Mutating an antibody Fv against a RimJ/RimL family N-acetyltransferase

One helical arginine stands out at this site, touched by both chains of the starting antibody and set among other basic residues. It belongs to the target, a RimJ/RimL family N-acetyltransferase from Sphingomonadales.

Target: MTKDDSLGLLVTLRDGDLTLEPLREEHRAALKAVCAEDQNIWEMYALSYAPDAFDDSFYKLLTNPARLPFAAVSGGEIAGVTAWIDANPRWLSAEIGNTYLSPRFRQNKVNGRMKRLLIAHGFACGLKRIQLCVDTRNERSQAACRKIGATLEGVLRNHMITWTGYLRDSAVFSIVERDRERLGY

Starting Fv: VH: QVQLVQSGAEVKKPGASVKVSCKGSGYTFKKYNVHWVRQAPGQRLEWIGEIIAYDGYAYYNQKFKGRVTLTVDISASTAYMELSSLRSEDTAVYYCARTESDDTDLYGMDVWGQGTLVTVSS VL: DVVMTQSPLSLPVTPGEPASISCRSSQSVVDGFGLNYLNWYLQKPGQSPQLLIYGASNRASGVPDRFSGSGSGTDFTLKISRVEAEDVGVYYCMQDFHSPYTFGQGTKVEIK

Predicted structure:
């Protein structure tokens, strides 16, 4: 599979036993098994990774040219997925999204370490803007964005239609190049 | 004022179960995780587990494998710890404590309940 | 499990004098970004524990600046620059990087 990644955003990233690997077909079976362990979370996702929707969502993530996806691997086990979205080498901007971690891996700081790996790498690749778009119903994800030091820029009304048919408003958060020193990037 | 208030002391026989409640007030309960920590007389603090109030998913110290269950009732802003198959060595003060969610920052257990003494004796 | 070892276990102090408590972990509790997942708690007599320091060196809200934390990786220190009578109790270090989370044995600080 060949995706345009002139910035070099889609490479293996590591923090101890946590690794973000470019997503490959070989990750499908393990990721499917991990996603099947979860209940009820998918209503707030743009795509469902529940068992009956997983293969279609995985295919879309793997083949969509607007996505640069990773498998998250913790302690040698597939833990979840995340991606760069809409990376723009002209404007030097990208979004972090399509993020899912299995319940088994949502402690021990994995989510924060994963986000910091991506943010640090994005700036090292020359990004000037990194954004996160979060469902306004998802208070936990919005709090997480604030805790990593992202700035709320506003709410996109009727931003997208989720896989359930829900017309979603999205809170837009960003970290920009001038934030690097304050945040330790 | 942010508070965690626990249920009262309990006296149990070996083999019984106990369920301790922990009610939060003064904050948005579902935005925090609740930890359970115990302290046997004269011993160090021992982490039992944590529960994410937002989705009810719980993580356990494997030492308590199969004997502990953590739950939440979001509408009542209350977390529960149930410990079964009690033994005399389970005699301890049981604390609940909250942390911010485990999503990106350094934090600690910033608010603790008053503790619940559970005594296991024949 | 990560073993947390504190020294000393008993620390009699004179008010106004400094105090220092060491905590050593059997495994590293620092991540690849230099964040140390090491917390300090004080349990005053008859009370619940209270958070003093999180992330090795950050004072919790309302904690006086006479308390400071330092260290990285496996070796950590809590310092009290001038001990006050209200500082008596048992001090615990705690790591929250490796499950299960674990506490040190405690250091009992008391006025002599």
């Amino acid at each position: 599979m060949t995706k345009d990644d002139s910035l070099g955003l889609l490479v293996t990233l590591r923090d101890g036993d946590l690794t973000l690997e470019p997503l490959r077909e070989e990750h499908r079976a393990a990721l499917k098994a991990v996603c099947a362990e979860d209940q009820n979370i998918w209503e707030m996702y743009a795509l469902s990774y529940a068992p009956d929707a997983f293969d279609d969502s995985f295919y879309k993530l793997l083949t969509n040219p607007a996505r640069l996806p990773f498998a998250a691997v913790s302690g040698g086990e597939i833990a979840g997925v995340t991606a760069w979205i809409d990376a723009n080498p002209r404007w030097l901007s990208a979004e972090i999204g399509n993020t899912y971690l299995s319940p088994r891996f949502r402690q021990n700081k994995v989510n924060g370490r994963m986000k910091r790996l991506l943010i640090a790498h994005g700036f090292a690749c020359g990004l000037k803007r990194i954004q996160l778009c979060v469902d306004t119903r998802n208070e936990r994800s919005q709090a997480a964005c604030r805790k990593i030091g992202a700035t709320l820029e506003g709410v996109l009304r009727n931003h997208m239609i989720t896989w359930t048919g829900y017309l979603r408003d999205s809170a837009v958060f960003s970290i920009v190049e001038r934030d690097r020193e304050r945040l330790g990037y | 004022q942010v508070q965690l208030v626990q249920s009262g002391a309990e006296v149990k026989k070996p083999g019984a179960s106990v369920k301790v409640s922990c009610k939060g007030s003064g904050y948005t309960f579902k935005k925090y995780n609740v930890h359970w920590v115990r302290q046997a007389p004269g011993q160090r603090l021992e982490w039992i587990g944590e529960i994410i109030a937002y989705d009810g998913y719980a993580y356990y110290n494997q030492k308590f494998k199969g004997r502990v269950t953590l739950t939440v009732d979001i509408s009542a802003s209350t977390a529960y710890m149930e410990l079964s198959s009690l033994r005399s060595e389970d005699t301890a003060v049981y604390y609940c404590a909250r942390t911010e969610s485990d999503d990106t920052d350094l934090y600690g257990m910033d608010v603790w309940g008053q503790g619940t003494l559970v005594t296991v004796s024949s | 499990d990560v073993v947390m070892t504190q020294s000393p276990l008993s620390l009699p102090v004179t008010p106004g004098e400094p105090a220092s408590i060491s905590c050593r972990s059997s495994q590293s509790v620092v991540d690849g970004f230099g964040l140390n997942y090491l917390n300090w708690y004080l349990q005053k007599p008859g009370q619940s524990p209270q958070l003093l320091i999180y992330g090795a060196s950050n004072r919790a809200s309302g904690v006086p600046d006479r308390f400071s934390g330092s260290g990285s990786g496996t070796d950590f220190t809590l310092k009290i620059s001038r001990v006050e009578a209200e500082d008596v109790g048992v001090y615990y270090c705690m790591q929250d990087f490796h499950s299960p989370y674990t506490f040190g044995q405690g250091t009992k600080v008391e006025i002599k």

All structures and outcomes here come from comparing computed models, and none is measured. Binder residues are marked HC (heavy chain) or LC (light chain), numbered sequentially along each chain, and unmarked residues are the target's. The template is the best design so far.

1. HC D102→E/LC L35→Y changes an aspartate that grazes N111 and R140 and a leucine resting against R116. The variant is predicted to lose much of its affinity. It has no reliable docked position, so neither mutation can be singled out.

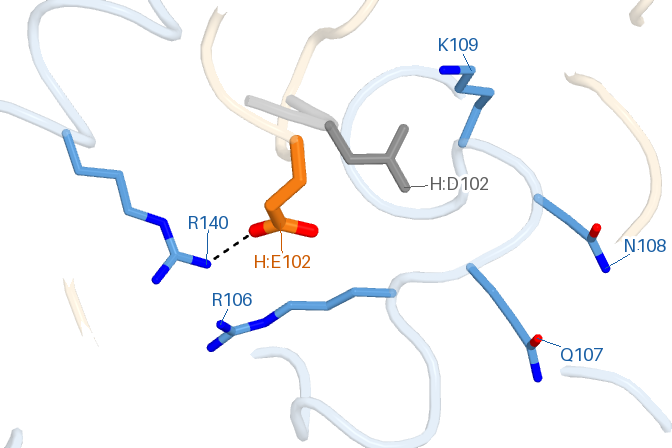
HC D102→E near R106, Q107, K109 and R140, with the old side chain gray, the new one orange and the target's residues blue. Each close-up shows one of several predicted models, with close polar atoms joined by dashes; some don't hold up in repeat predictions, and the text doesn't count them.

2. In HC Y59→L/HC S101→Q, the tyrosine hydrogen-bonds to the P103 backbone and lies against P103, R104 and Q107, while the serine skims R140 and K147. The model suggests that the pair leaves affinity lower than before. The new contacts are uncertain, but leucine's inability to make that hydrogen bond may contribute.

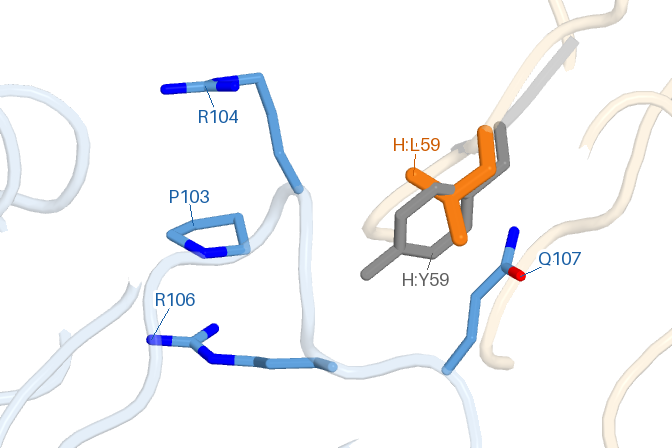
HC Y59→L with P103, R104, R106 and Q107.

3. HC Y59→V/HC S101→D/LC L35→D replaces the same tyrosine and serine, plus the leucine on R116. Together they severely compromise predicted affinity. No dependable complex emerges, which suggests that adding acids near a basic surface is not enough in itself.

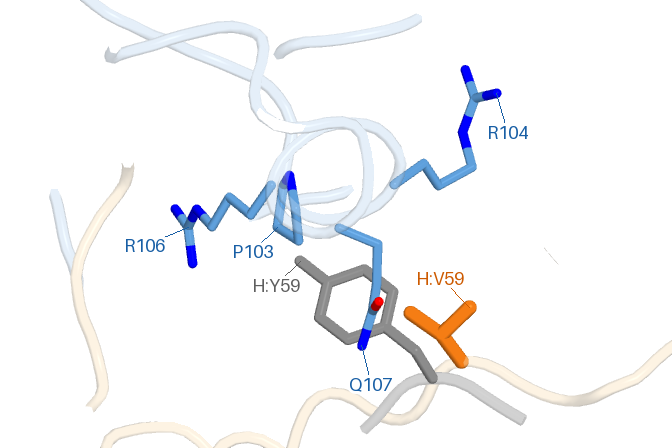
HC Y59→V with P103, R104, R106 and Q107.

4. HC Y107→G removes a CDR-H3 ring with no consistent target contact. Judged against the template, the variant's modelled hold is neither firmer nor looser, and it is not adopted. HC D102 gains a salt bridge to K147 and HC D103 meets N111 and the G112 backbone, while HC D105 leaves K147. These shifts may cancel out.

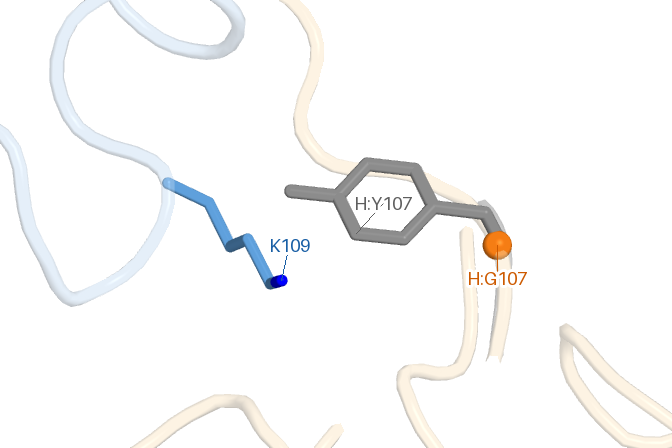
HC Y107→G with K109.

5. HC Y54→H/HC D103→A/LC H98→E alters a tyrosine lying on R140, an aspartate without a steady partner and a histidine brushing N108. Introduced into this binder, the trio is a major setback for predicted binding. The Fv cannot be placed reliably, so the cause stays open.

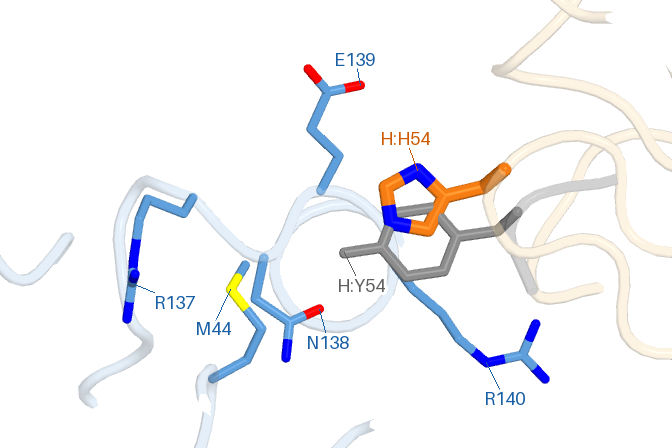
HC Y54→H with N138, E139 and R140.

6. HC Y57→A/HC D105→S shortens side chains that rest on P103 and K147, respectively. It seems from the model that this variant binds less strongly than the template. The alanine hardly reaches P103 and the serine only grazes R116. New CDR-H3 contacts with N111, R140 and A143 apparently fail to repay the lost packing.

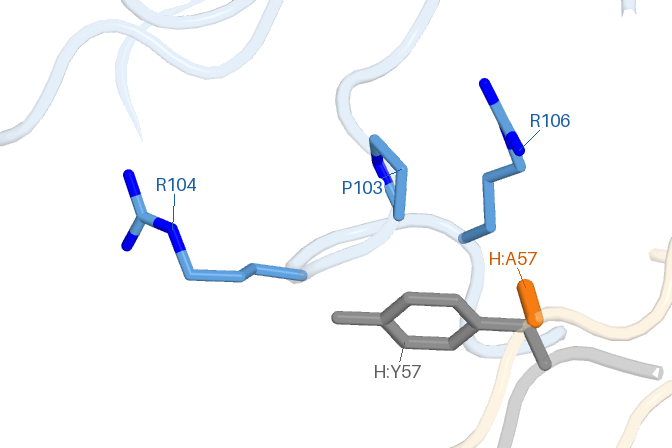
HC Y57→A with P103, R104 and R106.

7. LC Y101→R replaces a CDR-L3 tyrosine that hydrogen-bonds to Q107. The variant is expected to gain affinity, and it replaces the starting Fv as the template. The arginine sits close to K109, where like charges should repel, so the contacts do not explain the gain.

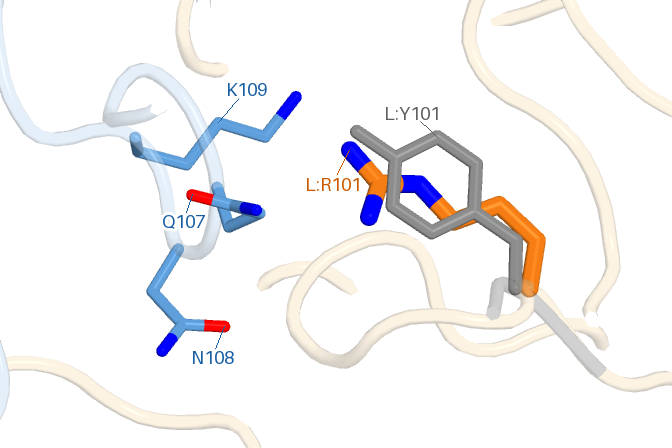
LC Y101→R with Q107, N108 and K109.

8. HC D55→I swaps out a CDR-H2 aspartate salt-bridged to R106. The model suggests that this leaves affinity far lower than before. Isoleucine settles against P103, but in this background that nonpolar contact seems a poor trade for the charge pair.

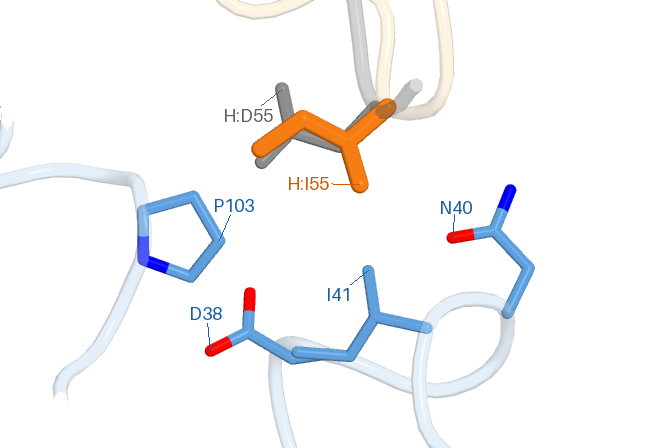
HC D55→I with D38, N40, I41 and P103, the old binder overlaid on the new pose.

9. LC L35→Y/LC F97→D changes the leucine on R116 and a phenylalanine lying against K109 and R113. The pair badly compromises computed affinity and yields no trustworthy pose. Either mutation could be responsible: aspartate lacks the ring's packing surface, and the tyrosine also appears in design 1.

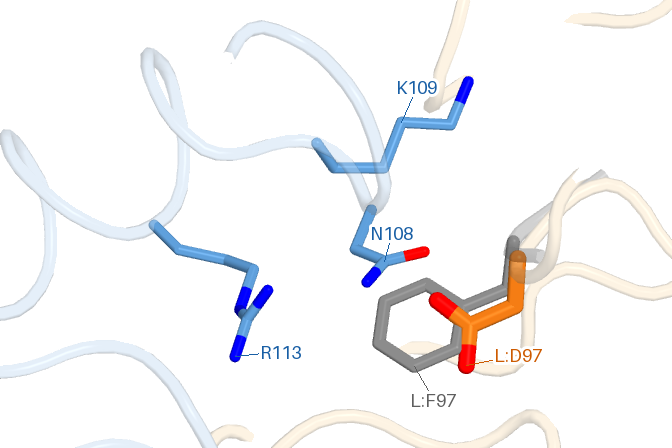
LC F97→D with N108, K109 and R113, the variant overlaid on the earlier pose.

10. HC D55→I/HC T104→V/HC Y107→N changes the aspartate paired with R106 and two CDR-H3 residues that now just brush K147. Against the template, the predicted hold is firmer, and all three carry forward. Isoleucine again meets P103, valine presses against K147, asparagine grazes K109, and HC Y54 gains a hydrogen bond to R140. Since the isoleucine alone fares badly, one or both CDR-H3 mutations probably compensate, perhaps through valine's fit against the lysine's hydrocarbon stem.

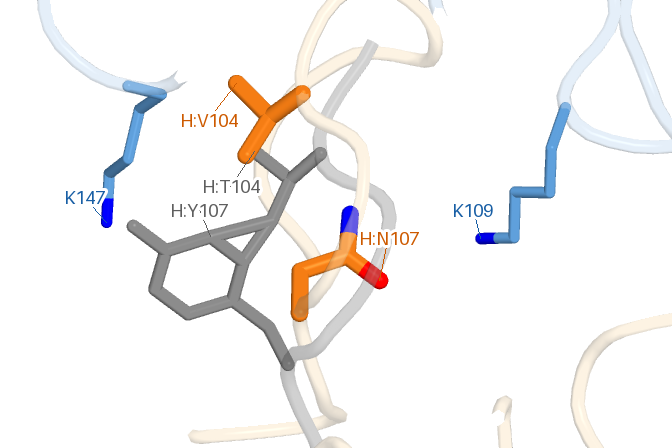
HC T104→V/HC Y107→N with K109 and K147.

11. HC V34→I enlarges a CDR-H1 residue with no regular target contact. It is a neutral change for predicted binding, and the template keeps valine. Isoleucine does not engage the target either, which is the likely reason.

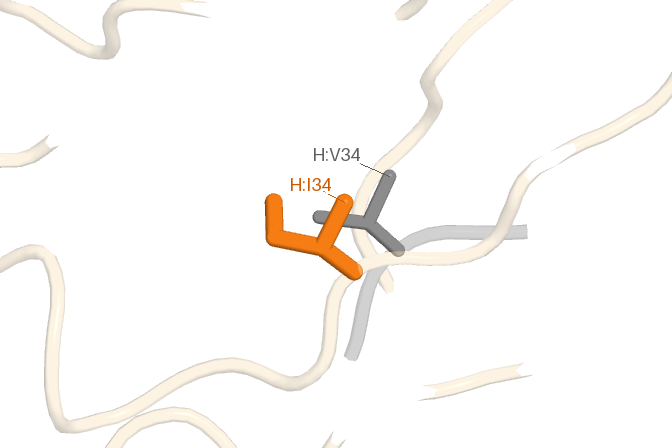
HC V34→I, with no target residue close enough to draw.

12. HC Y57→D/HC V104→Q/LC G32→N replaces the ring on P103 and R104, the valine on K147 and a glycine whose backbone hydrogen-bonds to D15. The modelled variant seems to bind far less strongly than the template. Its placement is unresolved, and disturbing three separate contact points may simply be too much.

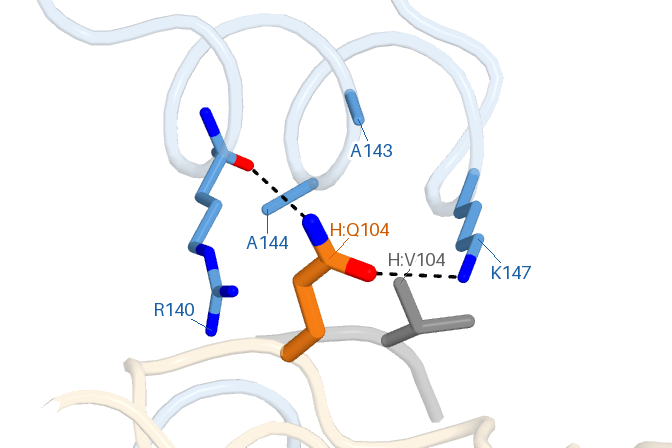
HC V104→Q with R140, A143, A144 and K147.

13. HC I52→D/HC A53→N changes two CDR-H2 residues that lack steady contacts in the current template. The variant is predicted to gain affinity and becomes the template. Aspartate forms a salt bridge with R140, which gives up its hydrogen bond to HC Y54, while asparagine finds no partner. The charge pair is the likelier cause, though it is not tested alone.

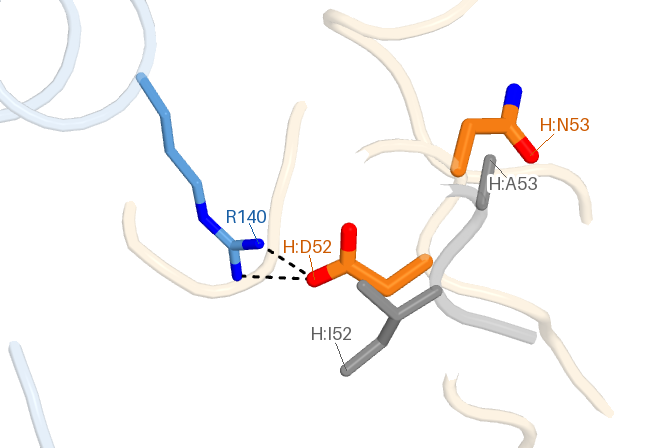
HC I52→D/HC A53→N with R140.

14. LC F97→E replaces the ring now lying against N108, K109 and R113. The model puts affinity lower than before. Glutamate only skims Q107 and N108, and although CDR-H3 picks up other contacts, salt bridges to R116 and R140 disappear. This spot seems to prefer a broad nonpolar face to a complementary charge, consistent with design 9.

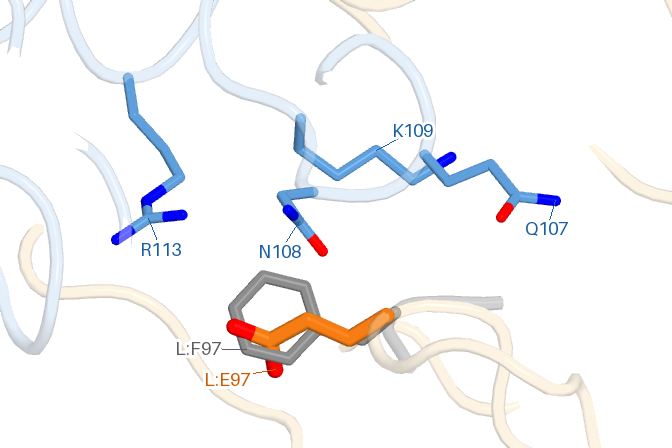
LC F97→E with Q107, N108, K109 and R113.

15. HC A58→P/LC V30→S changes residues in CDR-H2 and CDR-L1, neither in steady contact with the target. The pair boosts predicted affinity and is kept. Neither new residue engages the target, but HC V104 adds contacts with N111 and G112 and HC D102 meets K147, while salt bridges from HC D103 to R140 and HC D105 to R116 are lost. The effect is probably indirect, possibly through loop shape.

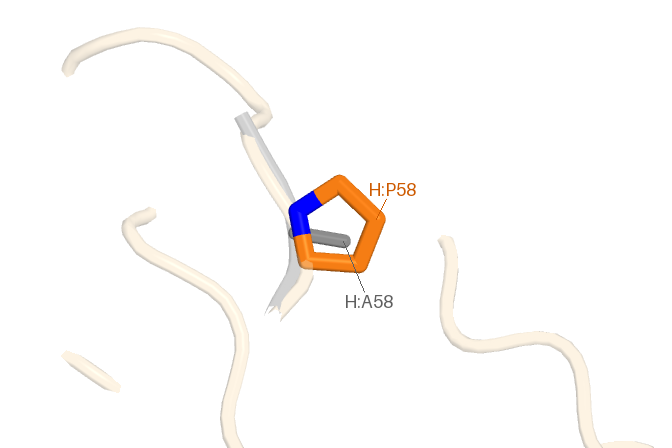
HC A58→P, with no target residue close enough to draw.

16. HC D52→N/LC F33→W/LC H98→T alters the aspartate paired with R140, a phenylalanine against D15, R116 and L117, and the histidine grazing N108. Its computed hold is far looser than the template's. Asparagine loses R140, tryptophan keeps R116 but shifts onto A120, G184 and Y185, and threonine still only brushes N108. The missing charge and the bulkier ring are both plausible causes.

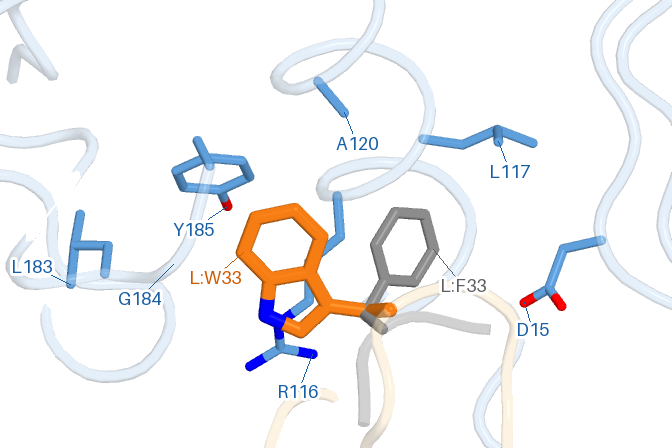
LC F33→W with D15, R116, L117, A120, G184 and Y185.

The best overall is design 15, predicted to bind far better than the start. It carries HC I52→D/A53→N/D55→I/A58→P/T104→V/Y107→N and LC V30→S/Y101→R.

Final Fv: VH: QVQLVQSGAEVKKPGASVKVSCKGSGYTFKKYNVHWVRQAPGQRLEWIGEIDNYIGYPYYNQKFKGRVTLTVDISASTAYMELSSLRSEDTAVYYCARTESDDVDLNGMDVWGQGTLVTVSS VL: DVVMTQSPLSLPVTPGEPASISCRSSQSVSDGFGLNYLNWYLQKPGQSPQLLIYGASNRASGVPDRFSGSGSGTDFTLKISRVEAEDVGVYYCMQDFHSPRTFGQGTKVEIK

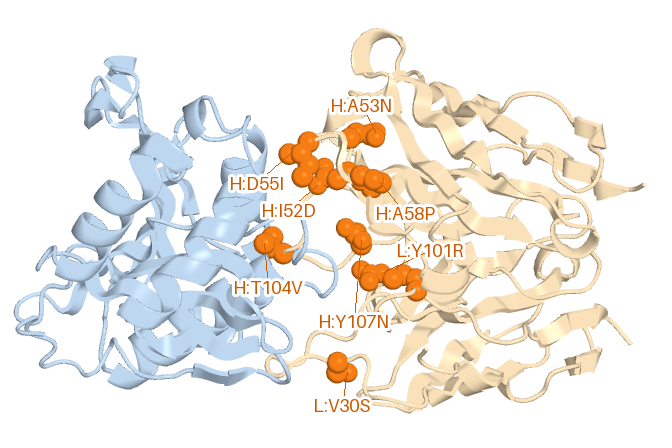
The final complex, with the target pale blue, the binder pale orange and side chains that differ from the start as orange spheres.

So what does this target want? The predictions favor acids placed where they meet a specific basic partner: HC D52 with R140, and the unmutated HC E100 with K147 and LC D96 with K109. They also favor arginine over tyrosine at LC 101, which in the final model hydrogen-bonds to the Q107 backbone despite the nearby K109.

Around those charges, the favored designs keep aromatic and nonpolar packing. HC Y57 and HC Y59 cover P103, HC Y54 lies on R140, LC F97 on K109 and R113, and LC F33 on R116 and L117, while the compact HC V104 fits among N111, G112, A144 and K147.

The predictions argue against trading those rings for small or acidic side chains, most directly at LC 97, the only one of them mutated alone. They also disfavor removing the HC D55 salt bridge to R106 without the accompanying CDR-H3 mutations.